# Side-chain substitutions in a minibinder for an ABC transporter ATPase

The binder covers a surface where a loop rich in aromatic residues lies beside helices bearing leucine, methionine and polar side chains. This surface belongs to the ATPase component of an ABC-type multidrug transport system, and the 68-residue binder meets it with helices 2 and 3 and their connecting loop.

Target sequence: MNEIIKVKNLSKKIKKRTIINNVSFSIEKGDICGFIGPNGSGKTTIMRLLTNLITPTSGEIYLNNINVNKNRKKALQNIGAIVETPVFFPYFTGEKALLNLVMLTNLNSKDRKKQVKKVLKIVNLQDQSKYKISTYSLGMKQRLGIAQALLNNPKIILLDEPSNGLDPIGIIELRKLILKLNKENNITFFISSHLLDELQKICNKILIIKKGELIWNGKSKDLFNSHTNLEKVFVNLINS

Starting binder: MSEFEERLNRLTEEELEEIRKYFVLNLEQFAENIAQNFDDEKELIGKAAEVFLNMADAFPEFLKEEKR

Here is the predicted structure of the unmutated complex.
């Protein structure tokens, strides 16, 4: 079985309110999954549950076939996440910022330096890595955030609104990087974005959430094609 | 007085507060990696102290370039 994320009957209550109500889905190895829904539908809560920042009220989450609640440490080895806009100490260079954070992994000193060089090259920041982050564009900071997420060699990357605030060129470069990582590094992606046209270009799987429940779970080709606008399909589903 | 304490004492309260802000944000951003790598609170505290000190060392260096 190639399921790398499995969610079974997942619910989350906060006080008297049910925020996530009996959500089930799976993501296969190699998928680029778009995760969309209106504001307040539970998207951020799902992201926090998948990264174990909060625990479910009921249900189960498996990452690479490891139950997160039973073996948290081993399950999370497979995941890198950017849940919000990444923030870096502006007085560091990009290289120093990653060297500082990689100390919070279990890599030895020699392997830390190698890993930092590797992830900087993957995100095309190797030539700017010795410049201070205070001089980086928002697009460069986002790529540095992805490099940070790669430090532990994850199999899964979670991105929450990764194109927010980018200009059109930054959005194109981010799309190219996601596709490169998926094809060349076999990384599975779980991405939320308000830019539905961008998700349409890259995703092979779509999940749609409304009021804490999944209203669509399937392959993108079953939801839209080159002649159909994802935005129109999304609006029709939310309104039905 | 340890070398650690001497390095921190060279910072103003404003500089310490700015470093503390980014330190907290960086630990929060990297929470998944921290959770996977550390079972022992003492080991985590030691590594976190190194992270903080590296920020502190960079801060005075940056100020020399801009303020002098």
């Amino acid at each position: 079985m190639n399921e790398i994320i499995k969610v079974k009957n997942l619910s989350k209550k906060i006080k008297k309110r049910t925020i996530i109500n009996n959500v089930s889905f799976s993501i296969e190895k190699g998928d680029i999954c778009g995760f969309i829904g209106p504001n307040g539908s539970g998207k951020t809560t799902i992201m926090r549950l998948l990264t174990n920042l909060i625990t479910p009220t009921s249900g189960e989450i498996y990452l690479n076939n490891i139950n997160v609640n039973k073996n948290r440490k081993k399950a999370l080895q497979n995941i890198g996440a950017i849940v919000e806009t990444p923030v870096f100490f502006p007085y560091f260079t990009g290289e120093k910022a990653l060297l500082n954070l990689v100390m919070l992994t279990n890599l030895n000193s020699k392997d830390r330096k190698k890993q930092v060089k590797k992830v900087l090259k993957i995100v095309n920041l190797q030539d700017q890595s010795k410049y201070k982050i205070s001089t980086y564009s928002l697009g460069m900071k986002q790529r540095l955030g992805i490099a940070q997420a790669l430090l532990n060699n994850p199999k899964i990357i979670l991105l929450d609104e990764p194109s927010n605030g980018l200009d059109p060129i930054g959005i194109i470069e981010l799309r190219k990087l996601i596709l490169k990582l998926n094809k060349e590094n076999n990384i599975t992606f779980f991405i939320s974005s308000h830019l539905l046209d961008e998700l349409q270009k890259i995703c092979n799987k779509i999940l749609i959430i409304k009021k804490g429940e999944l209203i669509w779970n399937g392959k993108s080709k079953d939801l839209f094609n080159s002649h159909t606008n994802l935005e129109k399909v999304f609006v029709n589903l939310i309104n039905s | 007085m340890s070398e650690f304490e001497e390095r921190l004492n060279r910072l103003t309260e404003e500089e310490l507060e700015e470093i503390r802000k980014y330190f907290v944000l960086n630990l929060e951003q990297f929470a998944e990696n921290i959770a996977q790598n550390f079972d022992d609170e003492k080991e985590l505290i030691g590594k976190a102290a190194e992270v903080f000190l590296n920020m502190a060392d960079a801060f005075p260096e940056f100020l020399k370039e801009e303020k002098r």

None of these binders has been made or assayed; all structures and outcomes are predictions. Each variant is compared with the parent sequence, meaning the best design up to that point.

## Variant 1

Glu18Ile with Glu32Lys is predicted to be strongly deleterious. In the parent, Glu18 hydrogen-bonds to target Tyr91 and Glu32 rests against target Thr51. Isoleucine cannot make that hydrogen bond and lysine reverses a charge, but the variant cannot be placed reliably on the target, so the cause is uncertain.

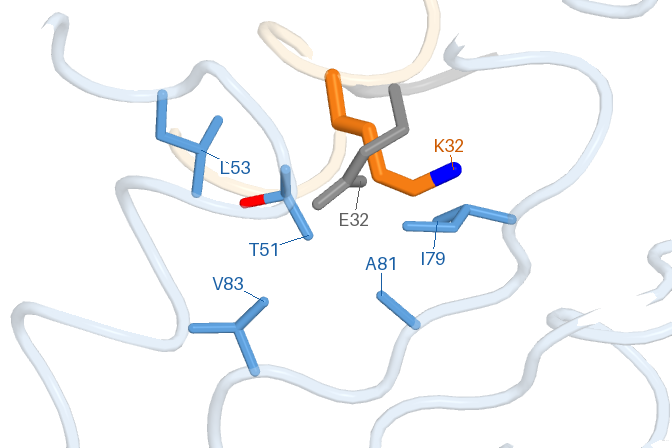
Glu32Lys near target Thr51 and Leu53, with the old side chain gray, the new one orange and target residues blue. Here and below, any dashes link polar atoms that lie close in one sampled model; some don't hold up in repeat predictions, and the text doesn't count them.

## Variant 2

With Asn33Asp, Gln36Pro and Asn37Asp, the modelled interaction gets much weaker. The parent's Gln36 hydrogen-bonds to target Asn152, and its Asn37 to the backbone of target Leu104. No dependable binding geometry emerges for the variant. Proline, which lacks a backbone NH, may disturb the end of helix 2.

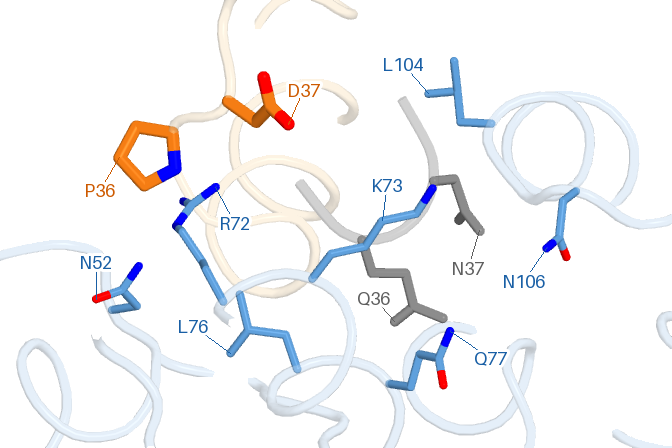
Asn37Asp and Gln36Pro laid onto the parent's pose, near target Leu76, Gln77 and Leu104.

## Variant 3

The pair Asn26Gln and Phe59Tyr scores above the parent sequence. Longer by one methylene, Gln26 keeps the hydrogen bond to the backbone of target Val87 and also reaches target Phe88 and Leu101. Tyr59 retains target Tyr91 but loses Phe89. The glutamine's reach may explain the gain, though the two effects cannot be separated. Both substitutions are carried forward.

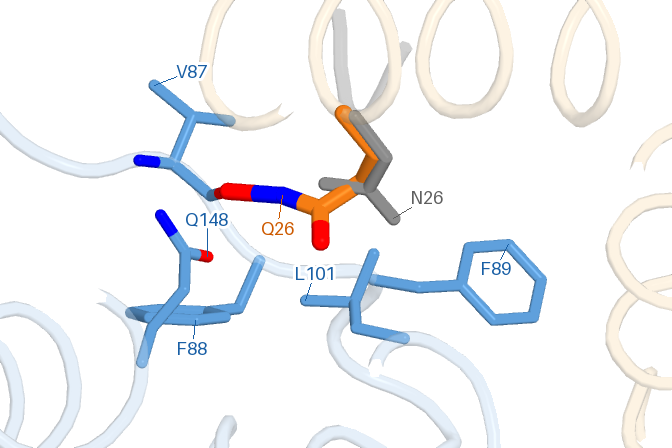
Asn26Gln beside target Val87, Phe88 and Leu101.

## Variant 4

Asn33Gln with Phe62His is predicted to be neutral. Asn33 only grazes the target, whereas Gln33 hydrogen-bonds to target Asn152. Neither residue at binder position 62 makes a lasting contact. Lost packing elsewhere, including Gln26 against target Phe88, may offset the new bond. The parent is retained.

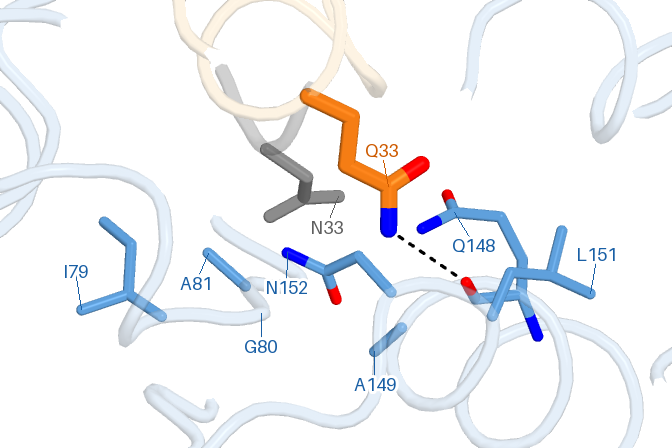
Asn33Gln near target Ile79, Gln148 and Asn152.

## Variant 5

When Ala48Leu accompanies Phe62His, the modelled interaction gets stronger. Alanine scarcely reaches target Leu104, while the larger leucine packs against it. His62 again has no stable partner, so added hydrophobic contact is the likelier explanation, although Ala48Leu is not tested alone. Both enter the parent sequence.

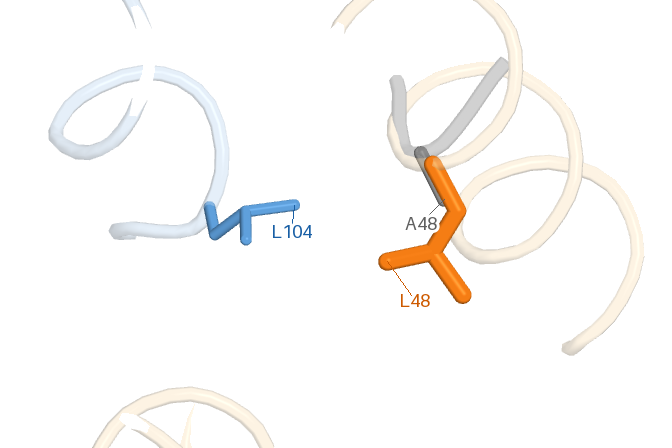
Ala48Leu beside target Leu104.

## Variant 6

The combination Glu32Arg, Asn33Asp and Gln36Pro scores far below the parent. Arg32 trades target Thr51 for Leu53 and Val83, and Asp33 makes only glancing contacts. Pro36 gives up the glutamine's packing and its hydrogen bond to the backbone of target Leu76. Variant 2 shares Asp33 and Pro36, which casts suspicion on that pair.

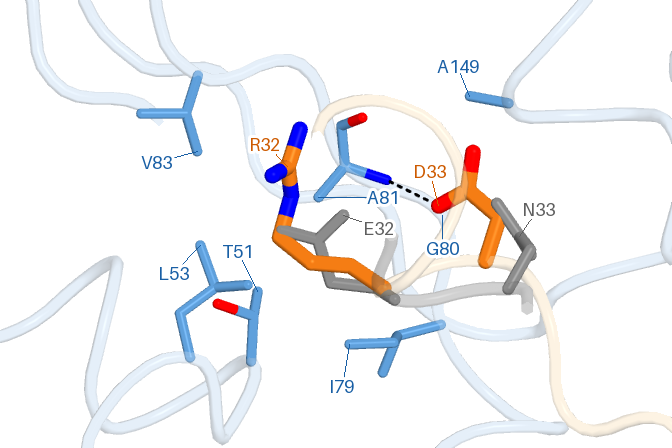
Glu32Arg and Asn33Asp near target Thr51, Leu53, Ile79 and Val83.

## Variant 7

Together, Tyr22Trp, Asp39Gln and Met55Leu are predicted to be highly deleterious. Trp22 and Leu55 keep their predecessors' partners on the target's aromatic loop, but uncharged Gln39 loses the salt bridge to target Lys73. That bridge may be only part of the cost, since binder residues 25, 26 and 37 also lose packing.

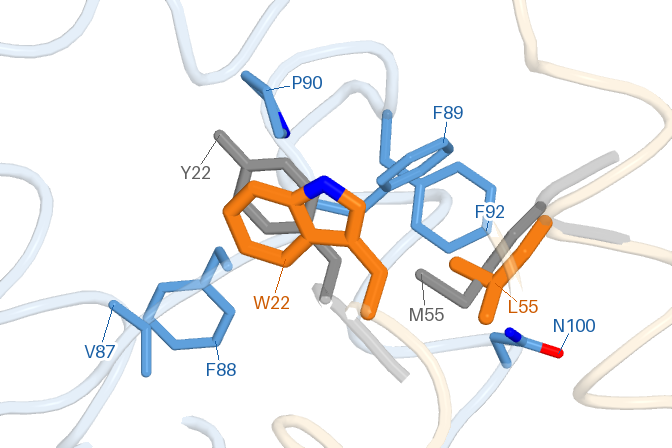
Tyr22Trp and Met55Leu beside target Phe88, Phe89, Pro90 and Phe92.

## Variant 8

Asn33Met and Ile34Tyr make the modelled interaction weaker. Both add contacts: Met33 meets target Thr51 and Ile79, and Tyr34 hydrogen-bonds to target Gln148 while staying against Leu104. However, Gln26 loses its hold on target Val87, Phe88 and Leu101, suggesting that the extra bulk shifts helix 2.

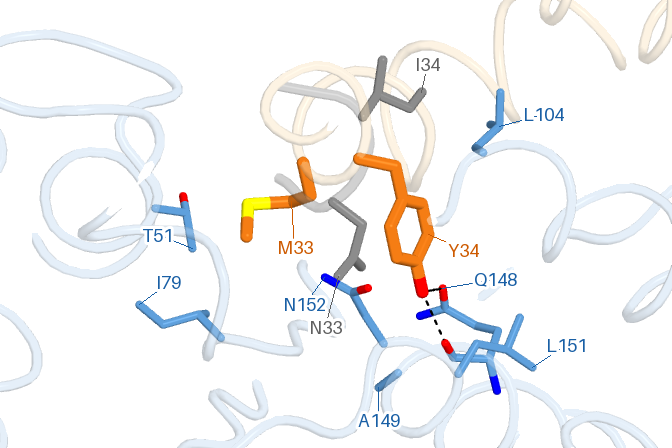
Ile34Tyr and Asn33Met among target Thr51, Ile79, Leu104 and Gln148.

## Variant 9

The set Glu32Pro, Phe38His and Pro60Asp is predicted to be beneficial. The contacts do not explain this: Pro32 touches target Thr51 as glutamate does, while His38 and Asp60 give up packing with target Leu104 and Tyr91, respectively. Removing a proline might help helix 3, though helix 2 acquires one. All three substitutions are kept.

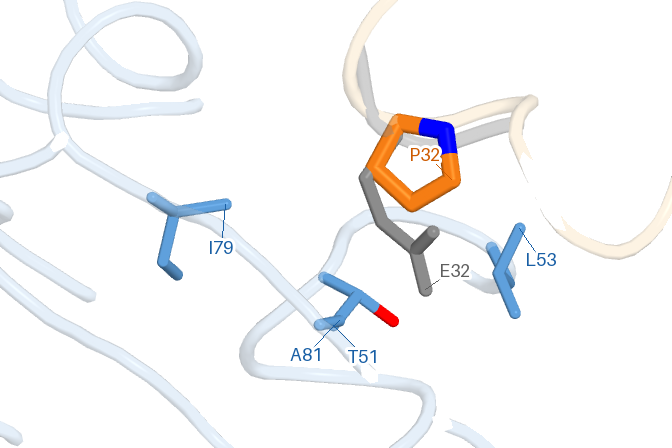
Glu32Pro near target Thr51, Leu53 and Ile79.

## Variant 10

With Asn54Thr and His62Phe, the design scores below the parent sequence. Asn54 hydrogen-bonds to target Asn100, whereas the shorter, branched threonine lies against target Phe92 instead. Either ring at binder position 62 contacts target Tyr91, so the missing hydrogen bond is a plausible cause.

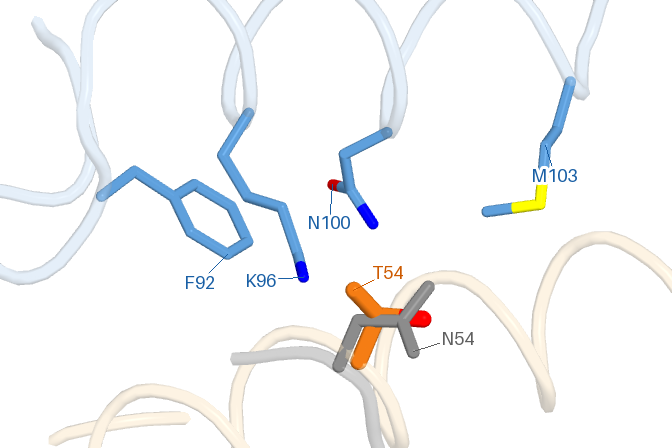
Asn54Thr near target Phe92 and Asn100.

## Variant 11

Tyr22Ser and His38Asp leave the modelled interaction about the same. Tyr22 spans target Val87 to Pro90, but serine touches only Phe89. Asp38 gains hydrogen bonds to target Asn106, while neighbouring Asp39 loses its salt bridge to target Lys73. Gains and losses may cancel, and the parent stays unchanged.

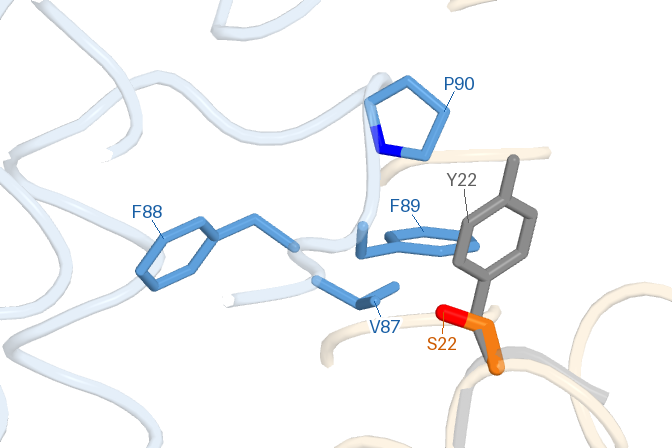
Tyr22Ser beside target Val87, Phe88, Phe89 and Pro90.

## Variant 12

Combining Gln29Lys, Gln36Glu and Val51Tyr is predicted to be deleterious. Lys29 and Glu36 form salt bridges with target Glu84 and Arg72, respectively. These apparently fail to repay the losses: Gln29's hydrogen bond to the backbone of target Val87, and Val51's packing against target Leu104 and main-chain bond to target Asn100.

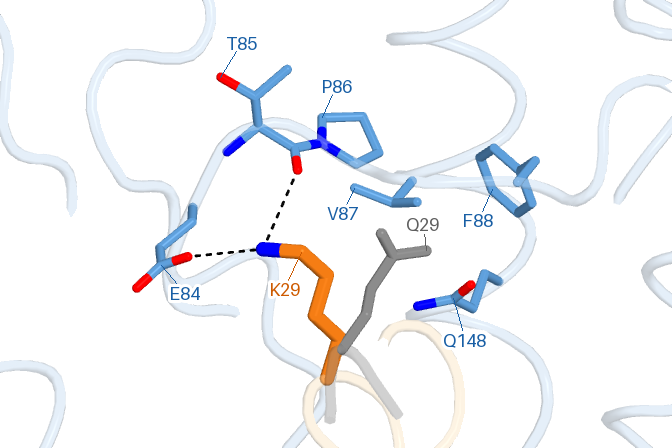
Gln29Lys near target Glu84, Thr85 and Val87.

## Variant 13

With Asn33Gln, His38Phe and Leu44Pro, the modelled interaction gets far weaker. Gln33 gains hydrogen bonds to target Gln148, Ala149 and Asn152, while neither Phe38 nor Pro44 steadily touches the target. Because Gln33 appears in a neutral variant and Phe38 in earlier parents, the leading suspect is distortion of helix 3 by proline.

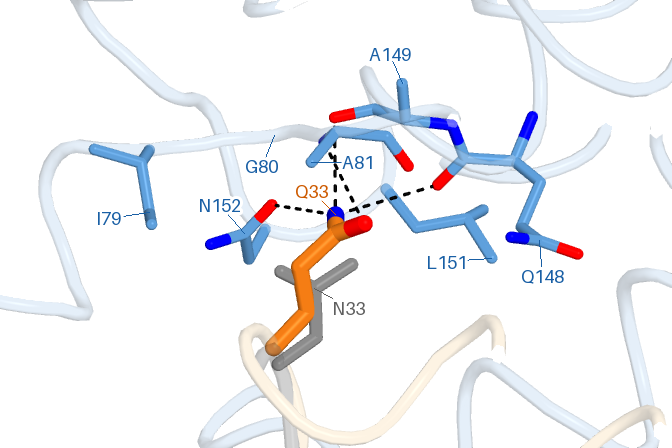
Asn33Gln among target Gly80, Gln148, Ala149 and Asn152.

## Variant 14

Gln29Lys paired with Asn54Val scores far below the parent. Lys29 again bridges to target Glu84 and loses the bond to the Val87 backbone. Val54 contacts target Phe92, but its side chain cannot hydrogen-bond to target Asn100. Binder Phe30 and Leu48 also lose packing, suggesting that the two amides help seat their helices.

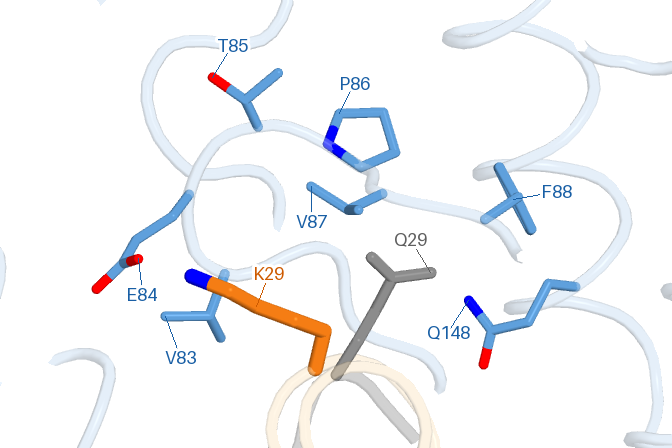
Gln29Lys beside target Glu84, Pro86 and Val87.

## Variant 15

Gln29Leu, Met55Tyr and Tyr59Phe are together predicted to be strongly deleterious. Tyr55 and Phe59 keep the same aromatic partners. Leu29, however, merely brushes target Pro86 and Val87 and has no amide to offer their backbone, making it the most visible candidate for the loss.

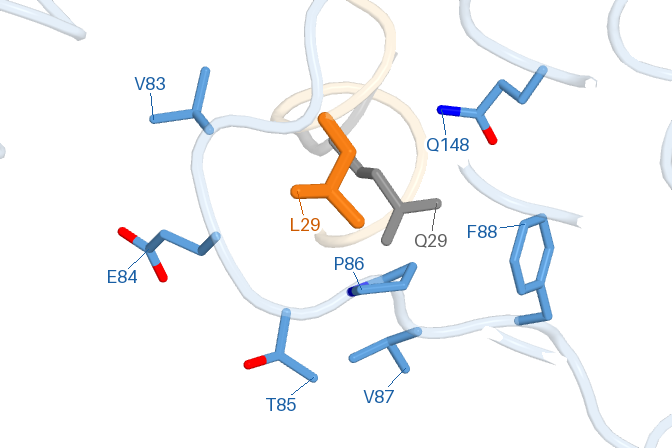
Gln29Leu near target Pro86, Val87 and Gln148.

## Variant 16

Gln29Lys with Ala35Arg makes the modelled interaction much weaker. Lys29 turns from target Pro86 and Val87 toward Val83 and Glu84. Where alanine makes little contact, Arg35 reaches target Leu76 and the Asn52 backbone, but it also approaches target Arg72, which probably repels it.

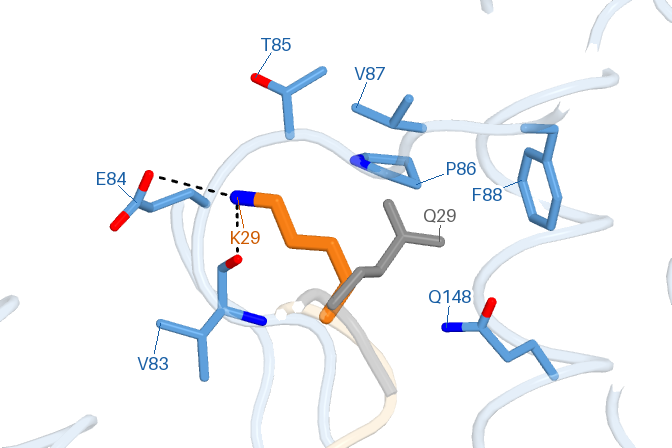
Gln29Lys near target Val83, Glu84 and Val87.

## Variant 17

The design carrying Leu27Glu and Val51Met scores below the parent sequence. Glu27 loses a marginal contact with target Leu104, while Met51 keeps valine's partners and adds target Met103. Binder Phe30 and Leu48 both lose packing, so either the longer side chain or the new charge may unsettle this hydrophobic cluster.

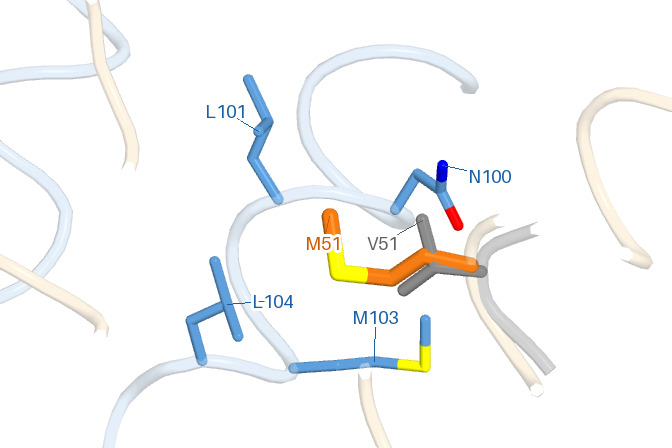
Val51Met beside target Asn100, Met103 and Leu104.

## What the target favors

The best design is variant 9, which scores far above the start and has a confidently predicted interface. It carries Asn26Gln, Glu32Pro, Phe38His, Ala48Leu, Phe59Tyr, Pro60Asp and Phe62His.

Final binder: MSEFEERLNRLTEEELEEIRKYFVLQLEQFAPNIAQNHDDEKELIGKLAEVFLNMADAYDEHLKEEKR

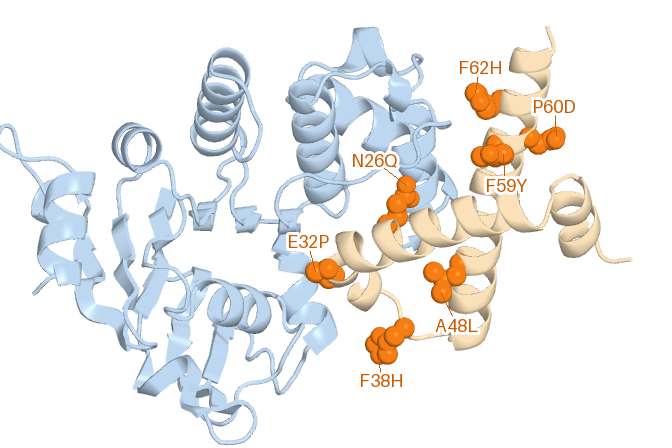
The final complex, with the target pale blue, the binder pale orange and side chains that differ from the start as orange spheres.

The predictions favor nonpolar cover over two patches. Binder Ile19, Tyr22, Leu25, Met55, Ala58 and Tyr59 line the target loop from Val87 to Phe92, although serine at 22 is tolerated alongside Asp38. Binder Phe30, Ile34, Leu48 and Val51 surround target Leu104. Leucine appears to suit position 48, whereas variants with larger residues at 34 or 51 score lower.

Among polar contacts, the predictions favor Gln29, bonded to the backbone of target Val87, and Asn54, bonded to target Asn100. Every variant replacing either amide scores lower, even when it gains a salt bridge. Glutamine at binder position 26 also accompanies an improvement.

Since the substitutions come in groups, advice on single positions remains an inference. Proline is accommodated at binder position 32, but the predictions argue against it at 36 or 44, against aspartate at 33, and against a positive charge at 35 beside target Arg72.